Reshaping a nanobody against XisI

The surface in question on XisI, a protein from Roseofilum, ran along a helix near the start of the chain and spread onto a later helical stretch and neighboring loops. It mixed charged and polar side chains with hydrophobic ones. A 118-residue nanobody covered it, mainly using its CDR2 and CDR3 loops and some framework residues. Nothing here was measured: every structure and every effect on binding came from computation.

The target sequence, possibly one domain of the protein: MATLEHLRSAVIQILEELYHYNTSRQEKDVFSEIILDKERDHYLLLDVGWKGKQYIYDSFIHMDIKDGKIWVQRNFTDVDLGEKLAAMGVKKQDIVLGLHSPFIRQFSDYGGV

The starting nanobody: QVQLVESGGGLVRPGGSLRLSCAASGSTFSSLAMGWYRQAPGKQRELVARIIVKGYPLYADSVKGRFTISRDNAKNAVYLQMNSLKPEDTAVYYCNADNLFNPSENYWGQGTQVTVSS

Co-folded model of the target and the binder:
């Protein structure tokens, strides 16, 4: 069983790596923002700005930690967050794919809630 | 392409210390997270510590407070200082470097044995 500190560190490592990658490839007028709310355990990476005439406001990764589990609430990247977290020592039963319905989660290797 | 070579393993008594080193050579590794995993006989390989380019570390709960990971990006090296060693720390320790965005960029060293025994 991983401690809360371990879960936080794993989530933060993933977000910091993605943030670094995005800022090195950032379009003009679109800015990546990283949000690490350690008090309530909400962790987001989003893009904000303008792409030509299109307004961009896109939280493309969102993970929460609640009740000893990491909830993957949104993942609009090619990174398999569940497998990365598992490689970082998080048990698959402590990873919840919150972006899937409770019914769908029953058929995965990850935790159901 | 990265090649990883570990050193610093050995035999030590309980309560002792060892310092593992991993030298990286080859292509660019400045974007890689680096870390240490270990595998004891009959067990699966497990994370010990991982450190990203920015220097933020991650430790397994079993080693936190006793082990310290660090990296020197100028020397292409990662280190694991292991203090207060216990018999349960006995394992082959592997250096790892990985790229979050490219799963084919996942490199392993050949391992170094650490044995903690009376």
């Amino acid at each position: 069983m991983a401690t809360l500190e371990h879960l936080r560190s794993a989530v933060i490592q993933i977000l910091e790596e993605l943030y670094h990658y995005n800022t090195s490839r950032q379009e003009k007028d679109v800015f990546s923002e990283i949000i690490l709310d350690k008090e309530r355990d909400h962790y987001l990476l989003l893009d904000v700005g303008w792409k030509g005439k299109q307004y961009i406001y896109d939280s493309f990764i969102h993970m929460d930690i609640k009740d000893g589990k990491i909830w993957v609430q949104r993942n609009f990247t090619d990174v398999d967050l569940g497998e990365k977290l598992a490689a970082m020592g998080v048990k698959k039963q402590d990873i919840v794919l919150g972006l899937h319905s409770p019914f769908i989660r029953q058929f995965s290797d990850y935790g159901g809630v | 392409q990265v090649q990883l070579v570990e050193s610093g393993g050995g035999l030590v008594r309980p309560g002792g210390s060892l310092r593992l080193s991993c030298a990286a050579s080859g292509s660019t590794f400045s974007s890689l997270a680096m870390g240490w995993y270990r595998q004891a006989p009959g067990k699966q390989r497990e994370l010990v510590a991982r450190i990203i380019v920015k220097g933020y570390p991650l430790y397994a709960d079993s080693v936190k407070g006793r082990f310290t990971i660090s990296r020197d990006n100028a020397k292409n090296a990662v280190y694991l200082q292991m203090n207060s060693l216990k018999p349960e720390d006995t394992a082959v320790y592997y250096c790892n470097a990985d790229n979050l965005f490219n799963p084919s960029e996942n490199y392993w060293g050949q391992g170094t044995q650490v044995t903690v025994s009376s």

Residues are numbered sequentially along each chain, not by an antibody scheme. Each mutant was built on and compared with the working design, the best one up to that point.

1. According to the prediction, the Lys54Met mutant bound the target better than the starting nanobody. In CDR2, Lys54 had rested against the target's Glu16 and formed a salt bridge with it. Methionine gave up the charge pairing but kept the contact and also reached the target's His20. Exposed salt bridges often contribute little, so broader nonpolar contact may have been worth more. Met54 entered the working design.

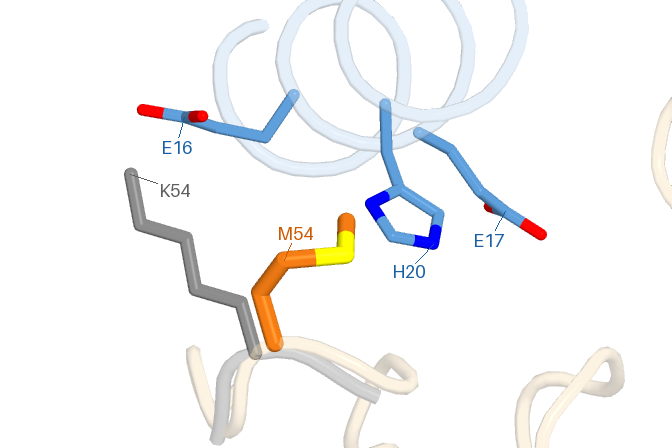
Lys54Met beside the target's Glu16, Glu17 and His20, with the old side chain in gray, the new one in orange and target residues in blue. Only one of the repeated predictions is pictured each time, with dashes for its possible hydrogen bonds; some don't hold up in repeat predictions, and the text doesn't count them.

2. Leu100Gln: a far worse binder, as modelled. This CDR3 leucine had nestled among the target's Glu17, Leu18, Val79 and Lys84. With glutamine, the complex could not be placed with confidence, so there were no new contacts to read. A polar amide probably made a poor partner for the hydrophobic parts of that patch.

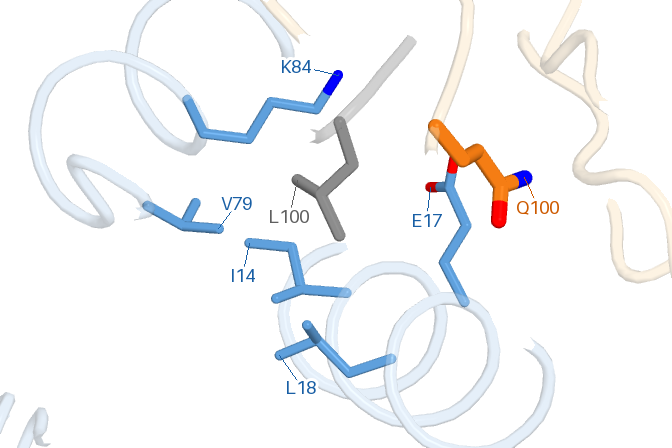
Leu100Gln laid onto the earlier design's pose, near the target's Glu17, Leu18, Val79 and Lys84.

3. Leu100Trp sharply weakened predicted affinity. The larger ring still met the target's Glu17 and Lys84, but traded Leu18 and Val79 for Ile14 and Met88. The nanobody's Asp98 lost its salt bridge to Lys84, although an unfavorable approach between its Arg50 and that lysine also disappeared. These mixed changes did not readily explain so large a drop, and leucine stayed for now.

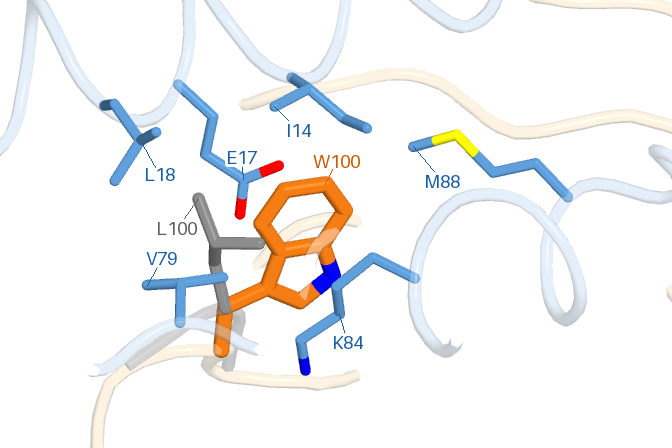
Leu100Trp among the target's Ile14, Glu17, Leu18, Val79, Lys84 and Met88.

4. The Phe101Arg mutant was predicted to bind far worse than the working design. Phe101, also in CDR3, had lain against the target's Leu18, Tyr21 and Val79, a natural setting for an aromatic ring. Arginine left the nanobody without a reliable pose, plausibly because it put a charge where a flat, nonpolar surface had fitted.

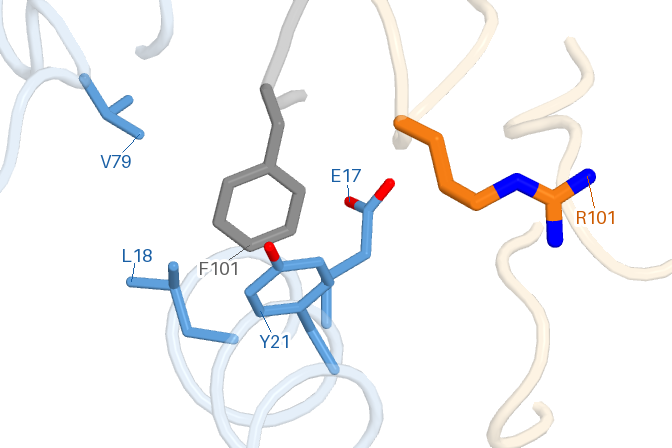
Phe101Arg laid onto the earlier design's pose, near the target's Leu18, Tyr21 and Val79.

5. Leu58Arg: a much poorer binder in the calculation. From CDR2, Leu58 had touched the target's His6, Ser9, Ala10 and Gln13 on the first helix, as well as Met88 on the later one. No trustworthy arrangement emerged with arginine. A long, charged side chain was probably hard to accommodate in a spot so closely surrounded by target.

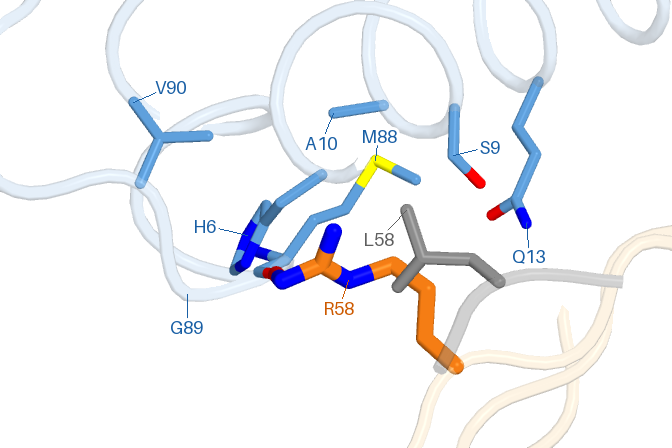
Leu58Arg beside the target's His6, Ser9, Ala10, Gln13 and Met88.

6. Phe101Thr greatly reduced the computed affinity. As with arginine, the pose became uncertain. Threonine is uncharged, but it is small and partly polar, and was unlikely to span the target's Leu18, Tyr21 and Val79. Together, the two mutants suggested that this position needed a broad hydrophobic face.

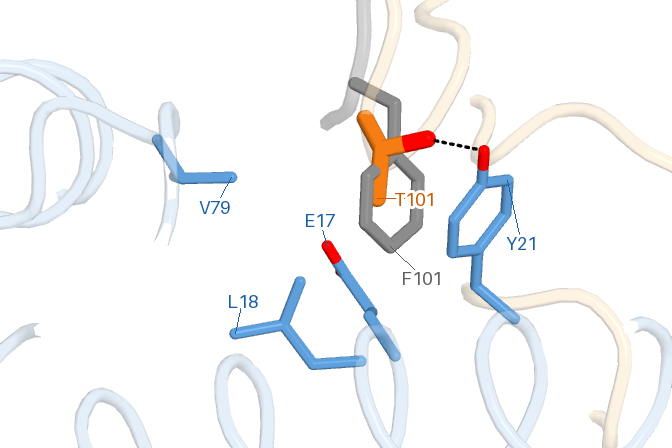
Phe101Thr near the target's Leu18, Tyr21 and Val79.

7. The double mutant Ile52Thr and Leu100Trp was predicted to bind better than the working design. In CDR2, Ile52 had leaned on the target's Gln13 and Glu17; threonine touched Gln13 and Glu16 instead and hydrogen-bonded to Glu16. Trp100 met the same target residues as in mutant 3. Nearby, the nanobody's Arg50 settled against Gln13, its Val53 reached His20 and its Met54 moved from His20 to Tyr19, while its Tyr37 lost a hydrogen bond to the backbone of the target's Ala87.

Only Thr52 distinguished this mutant from mutant 3, so it evidently helped when tryptophan was present, perhaps by seating CDR2 differently. Threonine was never tried alone, leaving the tryptophan's own contribution unclear. Both substitutions were carried forward.

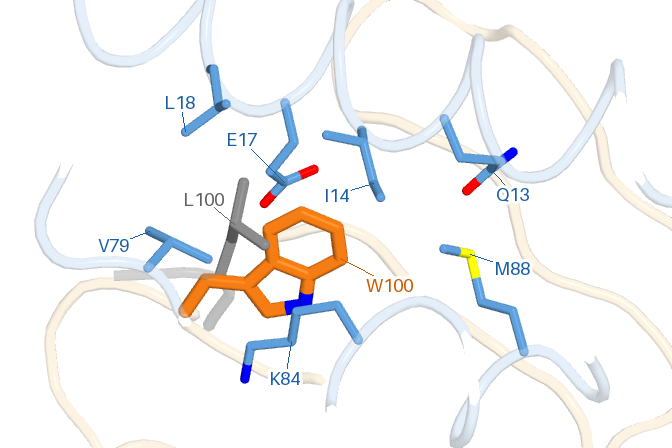
Leu100Trp in the double mutant, with the target's Ile14, Glu17, Lys84 and Met88 among the residues drawn.

8. Tyr56Thr: a worse binder, by prediction. The CDR2 tyrosine had stretched across the target's Ser9, Ile12, Gln13 and Glu16. Threonine kept the backbone hydrogen bond to Gln13 and added a hydrogen bond to Glu16, but no longer reached Ser9 or Ile12. The nanobody's Arg50 also lost its backbone hydrogen bond and close contact with Gln13. The new bond apparently could not make up for the ring's coverage.

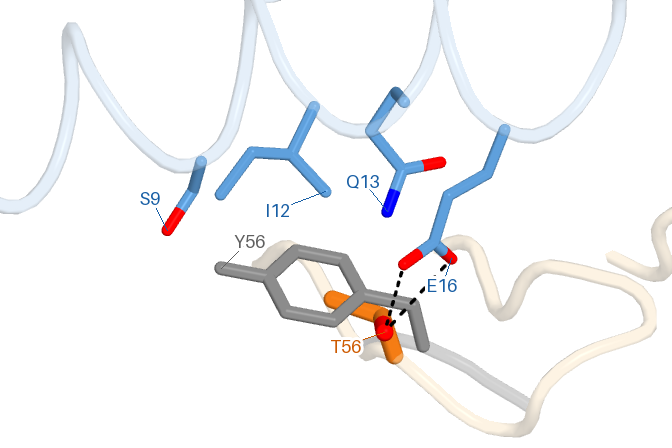
Tyr56Thr beside the target's Ser9, Ile12, Gln13 and Glu16.

9. Ser30Asp with Asn99Tyr markedly lowered predicted affinity. In CDR1, Ser30 had only grazed the target's His20, and aspartate made no lasting contact. In CDR3, Asn99 had no steady partner, whereas tyrosine met the target's Tyr21. The nanobody's Asp98 even regained its salt bridge to Lys84. These contacts did not account for the decline, and the pair alone could not show which substitution was responsible.

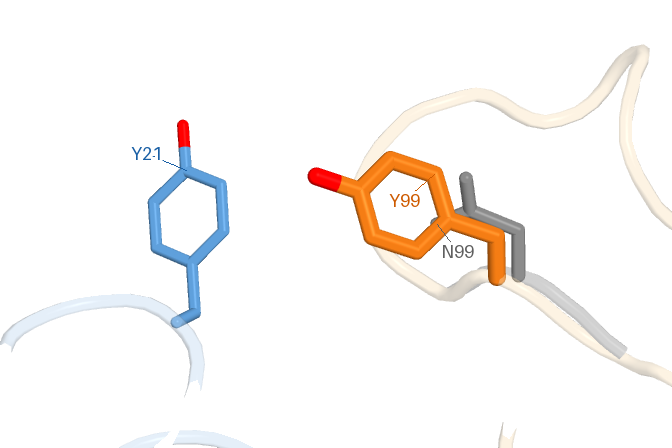
Asn99Tyr in the double mutant, beside the target's Tyr21.

10. In the model, the mutant carrying Arg50Tyr and Leu58Asn bound far worse than the working design. In CDR2, Arg50 had supplied a salt bridge to the target's Glu17, hydrogen bonds to Gln13 and contact with Met88; tyrosine held none of these. Asn58 hydrogen-bonded to Gln13 and still touched Met88, but left His6, Ser9 and Ala10. The pose shifted, and the nanobody's Thr52 swapped Gln13 and Glu16 for Glu17. Either substitution could have unseated the loop.

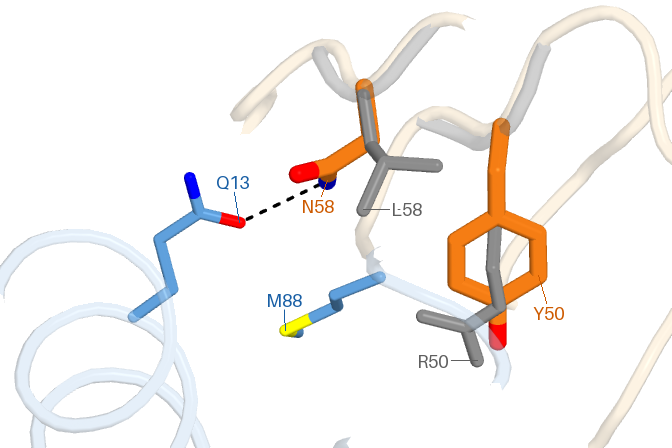
Arg50Tyr and Leu58Asn near the target's Gln13 and Met88, with the old binder laid onto the new pose.

11. Arg50Lys: a far weaker binder, computationally. Lysine preserved the positive charge, yet no dependable pose was found. Arginine's longer reach and flat guanidinium group, with its several hydrogen-bond donors, probably let it engage the target's Gln13 and Glu17 together in a way that a single amine could not.

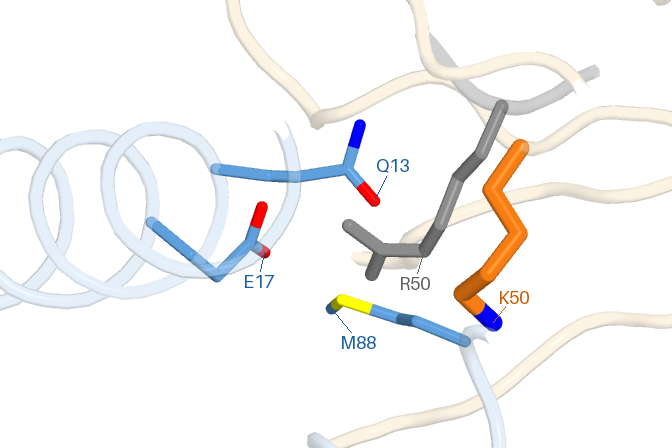
Arg50Lys near the target's Gln13, Glu17 and Met88.

12. Tyr56Gln was expected to weaken affinity severely. Glutamine still reached the target's Ile12 and Glu16 and kept the backbone hydrogen bond to Gln13, but lost the close fit against Ser9 and Gln13. The nanobody's Arg50 again lost its backbone hydrogen bond, and its Thr52 no longer pressed against Glu16. Like threonine, glutamine suggested that the rigid ring both covered the helix and steadied its neighbors.

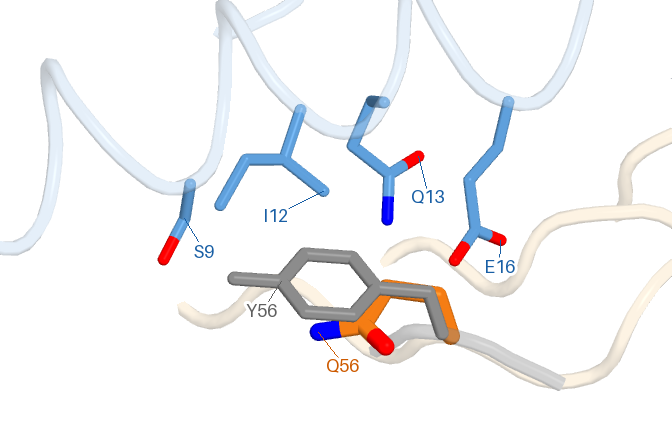
Tyr56Gln beside the target's Ser9, Ile12, Gln13 and Glu16.

13. The prediction had the Asp98Glu mutant binding worse than the working design. Either acid at this CDR3 position merely brushed the target's Glu17, and the changes came elsewhere. The nanobody's Lys64 and Asn99 gained hydrogen bonds to His6 and Glu17, respectively. However, its Arg50 lost the backbone bond to Gln13, its Met54 left Tyr19 and its Tyr56 left Glu16. The looser CDR2 fit may have outweighed the gains.

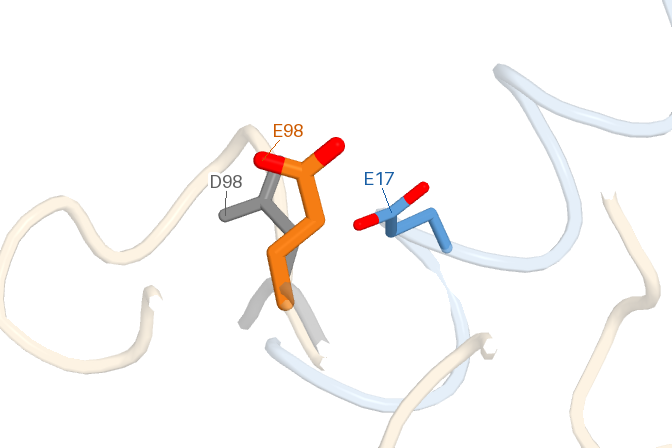
Asp98Glu near the target's Glu17, with the old binder laid onto the new pose.

14. Ser31Lys with Arg50Gly: a much worse predicted binder. Ser31, in CDR1, had only skimmed the target's His20, while glycine removed the whole side chain that had engaged Gln13, Glu17 and Met88. The mutant had no convincing pose. Given mutant 11, losing arginine was the likelier cause, though Lys31 was never tested separately.

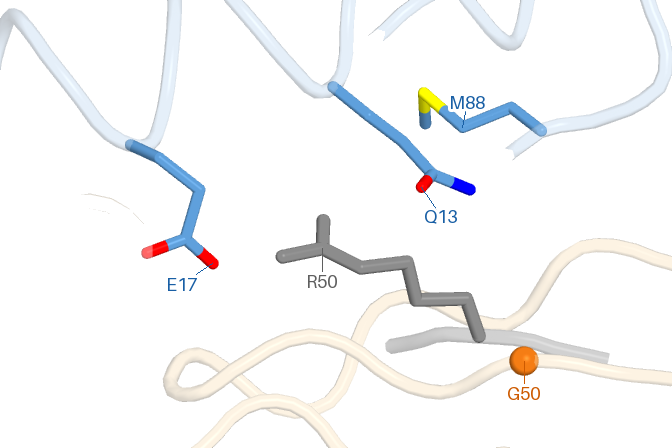
Arg50Gly in the double mutant, near the target's Gln13, Glu17 and Met88.

15. Tyr59Ile improved the modelled affinity. This CDR2 residue hydrogen-bonded to the target's His6 through its backbone, and isoleucine kept that bond. The only gain was that the nanobody's framework residue Lys64 lay more closely against the target's Glu5. The benefit was presumably indirect, perhaps a small adjustment where loop meets framework. Ile59 joined the working design.

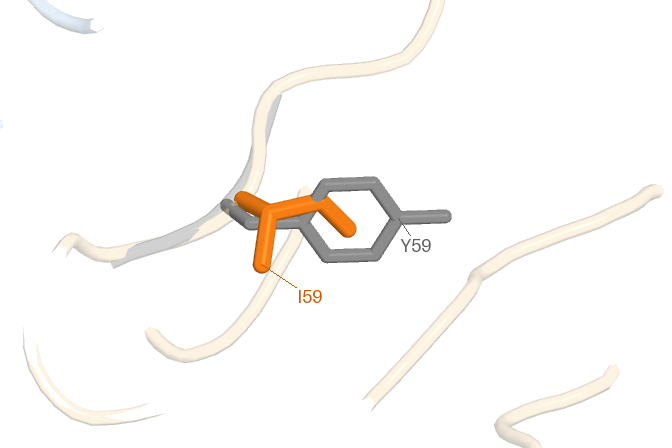
Tyr59Ile, with no target residue close enough to be drawn.

16. The Asn99Tyr single mutant was computed to bind worse than the working design. Where asparagine had made no steady contact, tyrosine only just reached the target's Tyr21. Meanwhile, the nanobody's Arg50 and Ile59 lost their backbone hydrogen bonds to Gln13 and His6, and its Met54 left Glu16. The added bulk seemed to disturb the fit for little return, and may have contributed to the result for mutant 9.

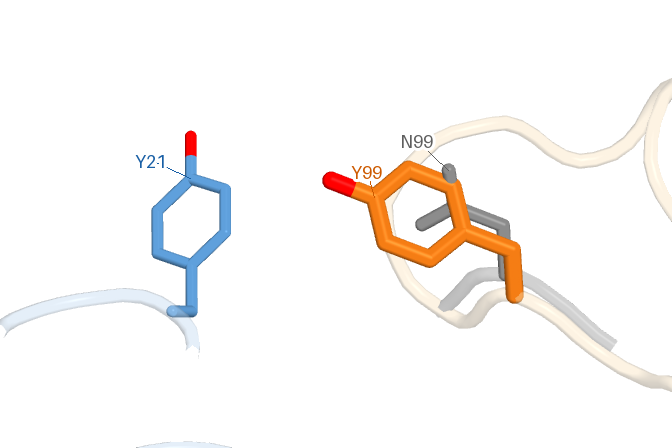
Asn99Tyr beside the target's Tyr21.

The best design overall was mutant 15, carrying Ile52Thr, Lys54Met, Tyr59Ile and Leu100Trp. It had a confidently modelled interface and was predicted to bind far better than the starting nanobody.

The final sequence: QVQLVESGGGLVRPGGSLRLSCAASGSTFSSLAMGWYRQAPGKQRELVARITVMGYPLIADSVKGRFTISRDNAKNAVYLQMNSLKPEDTAVYYCNADNWFNPSENYWGQGTQVTVSS

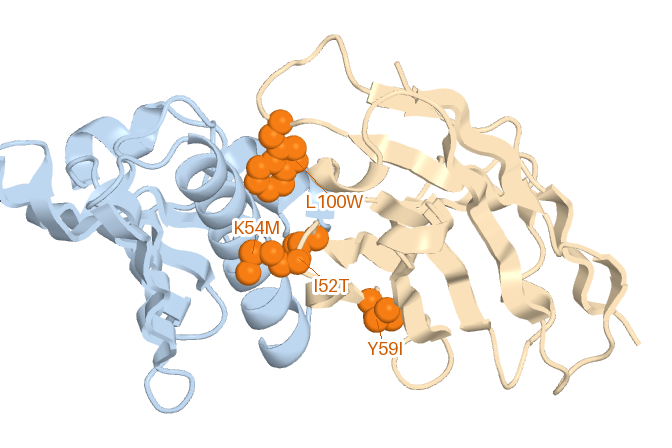
The whole final complex, with the target in pale blue, the nanobody in pale orange and the side chains that differ from the start as orange spheres.

For this target, the predictions favored a binder whose CDR2 lay closely along the first helix. That meant arginine at position 50 for the target's Gln13 and Glu17, a broad tyrosine ring at 56 across Ser9 to Glu16, and a compact hydrophobic leucine at 58 between the helices. Around the target's Glu16, they preferred methionine to lysine at 54, and a hydrogen-bonding threonine at 52, at least alongside Trp100. Position 59 contacted the target through its backbone and did better as isoleucine.

In CDR3, the predictions favored phenylalanine at 101 against the target's Leu18, Tyr21 and Val79, and a hydrophobic residue at 100, with tryptophan succeeding only together with Thr52. They argued against polar or charged replacements at binder positions 56, 58, 100 and 101, against even a conservative swap of Arg50, and against enlarging residues 98 and 99, where added contacts came with a looser CDR2 fit or no predicted benefit.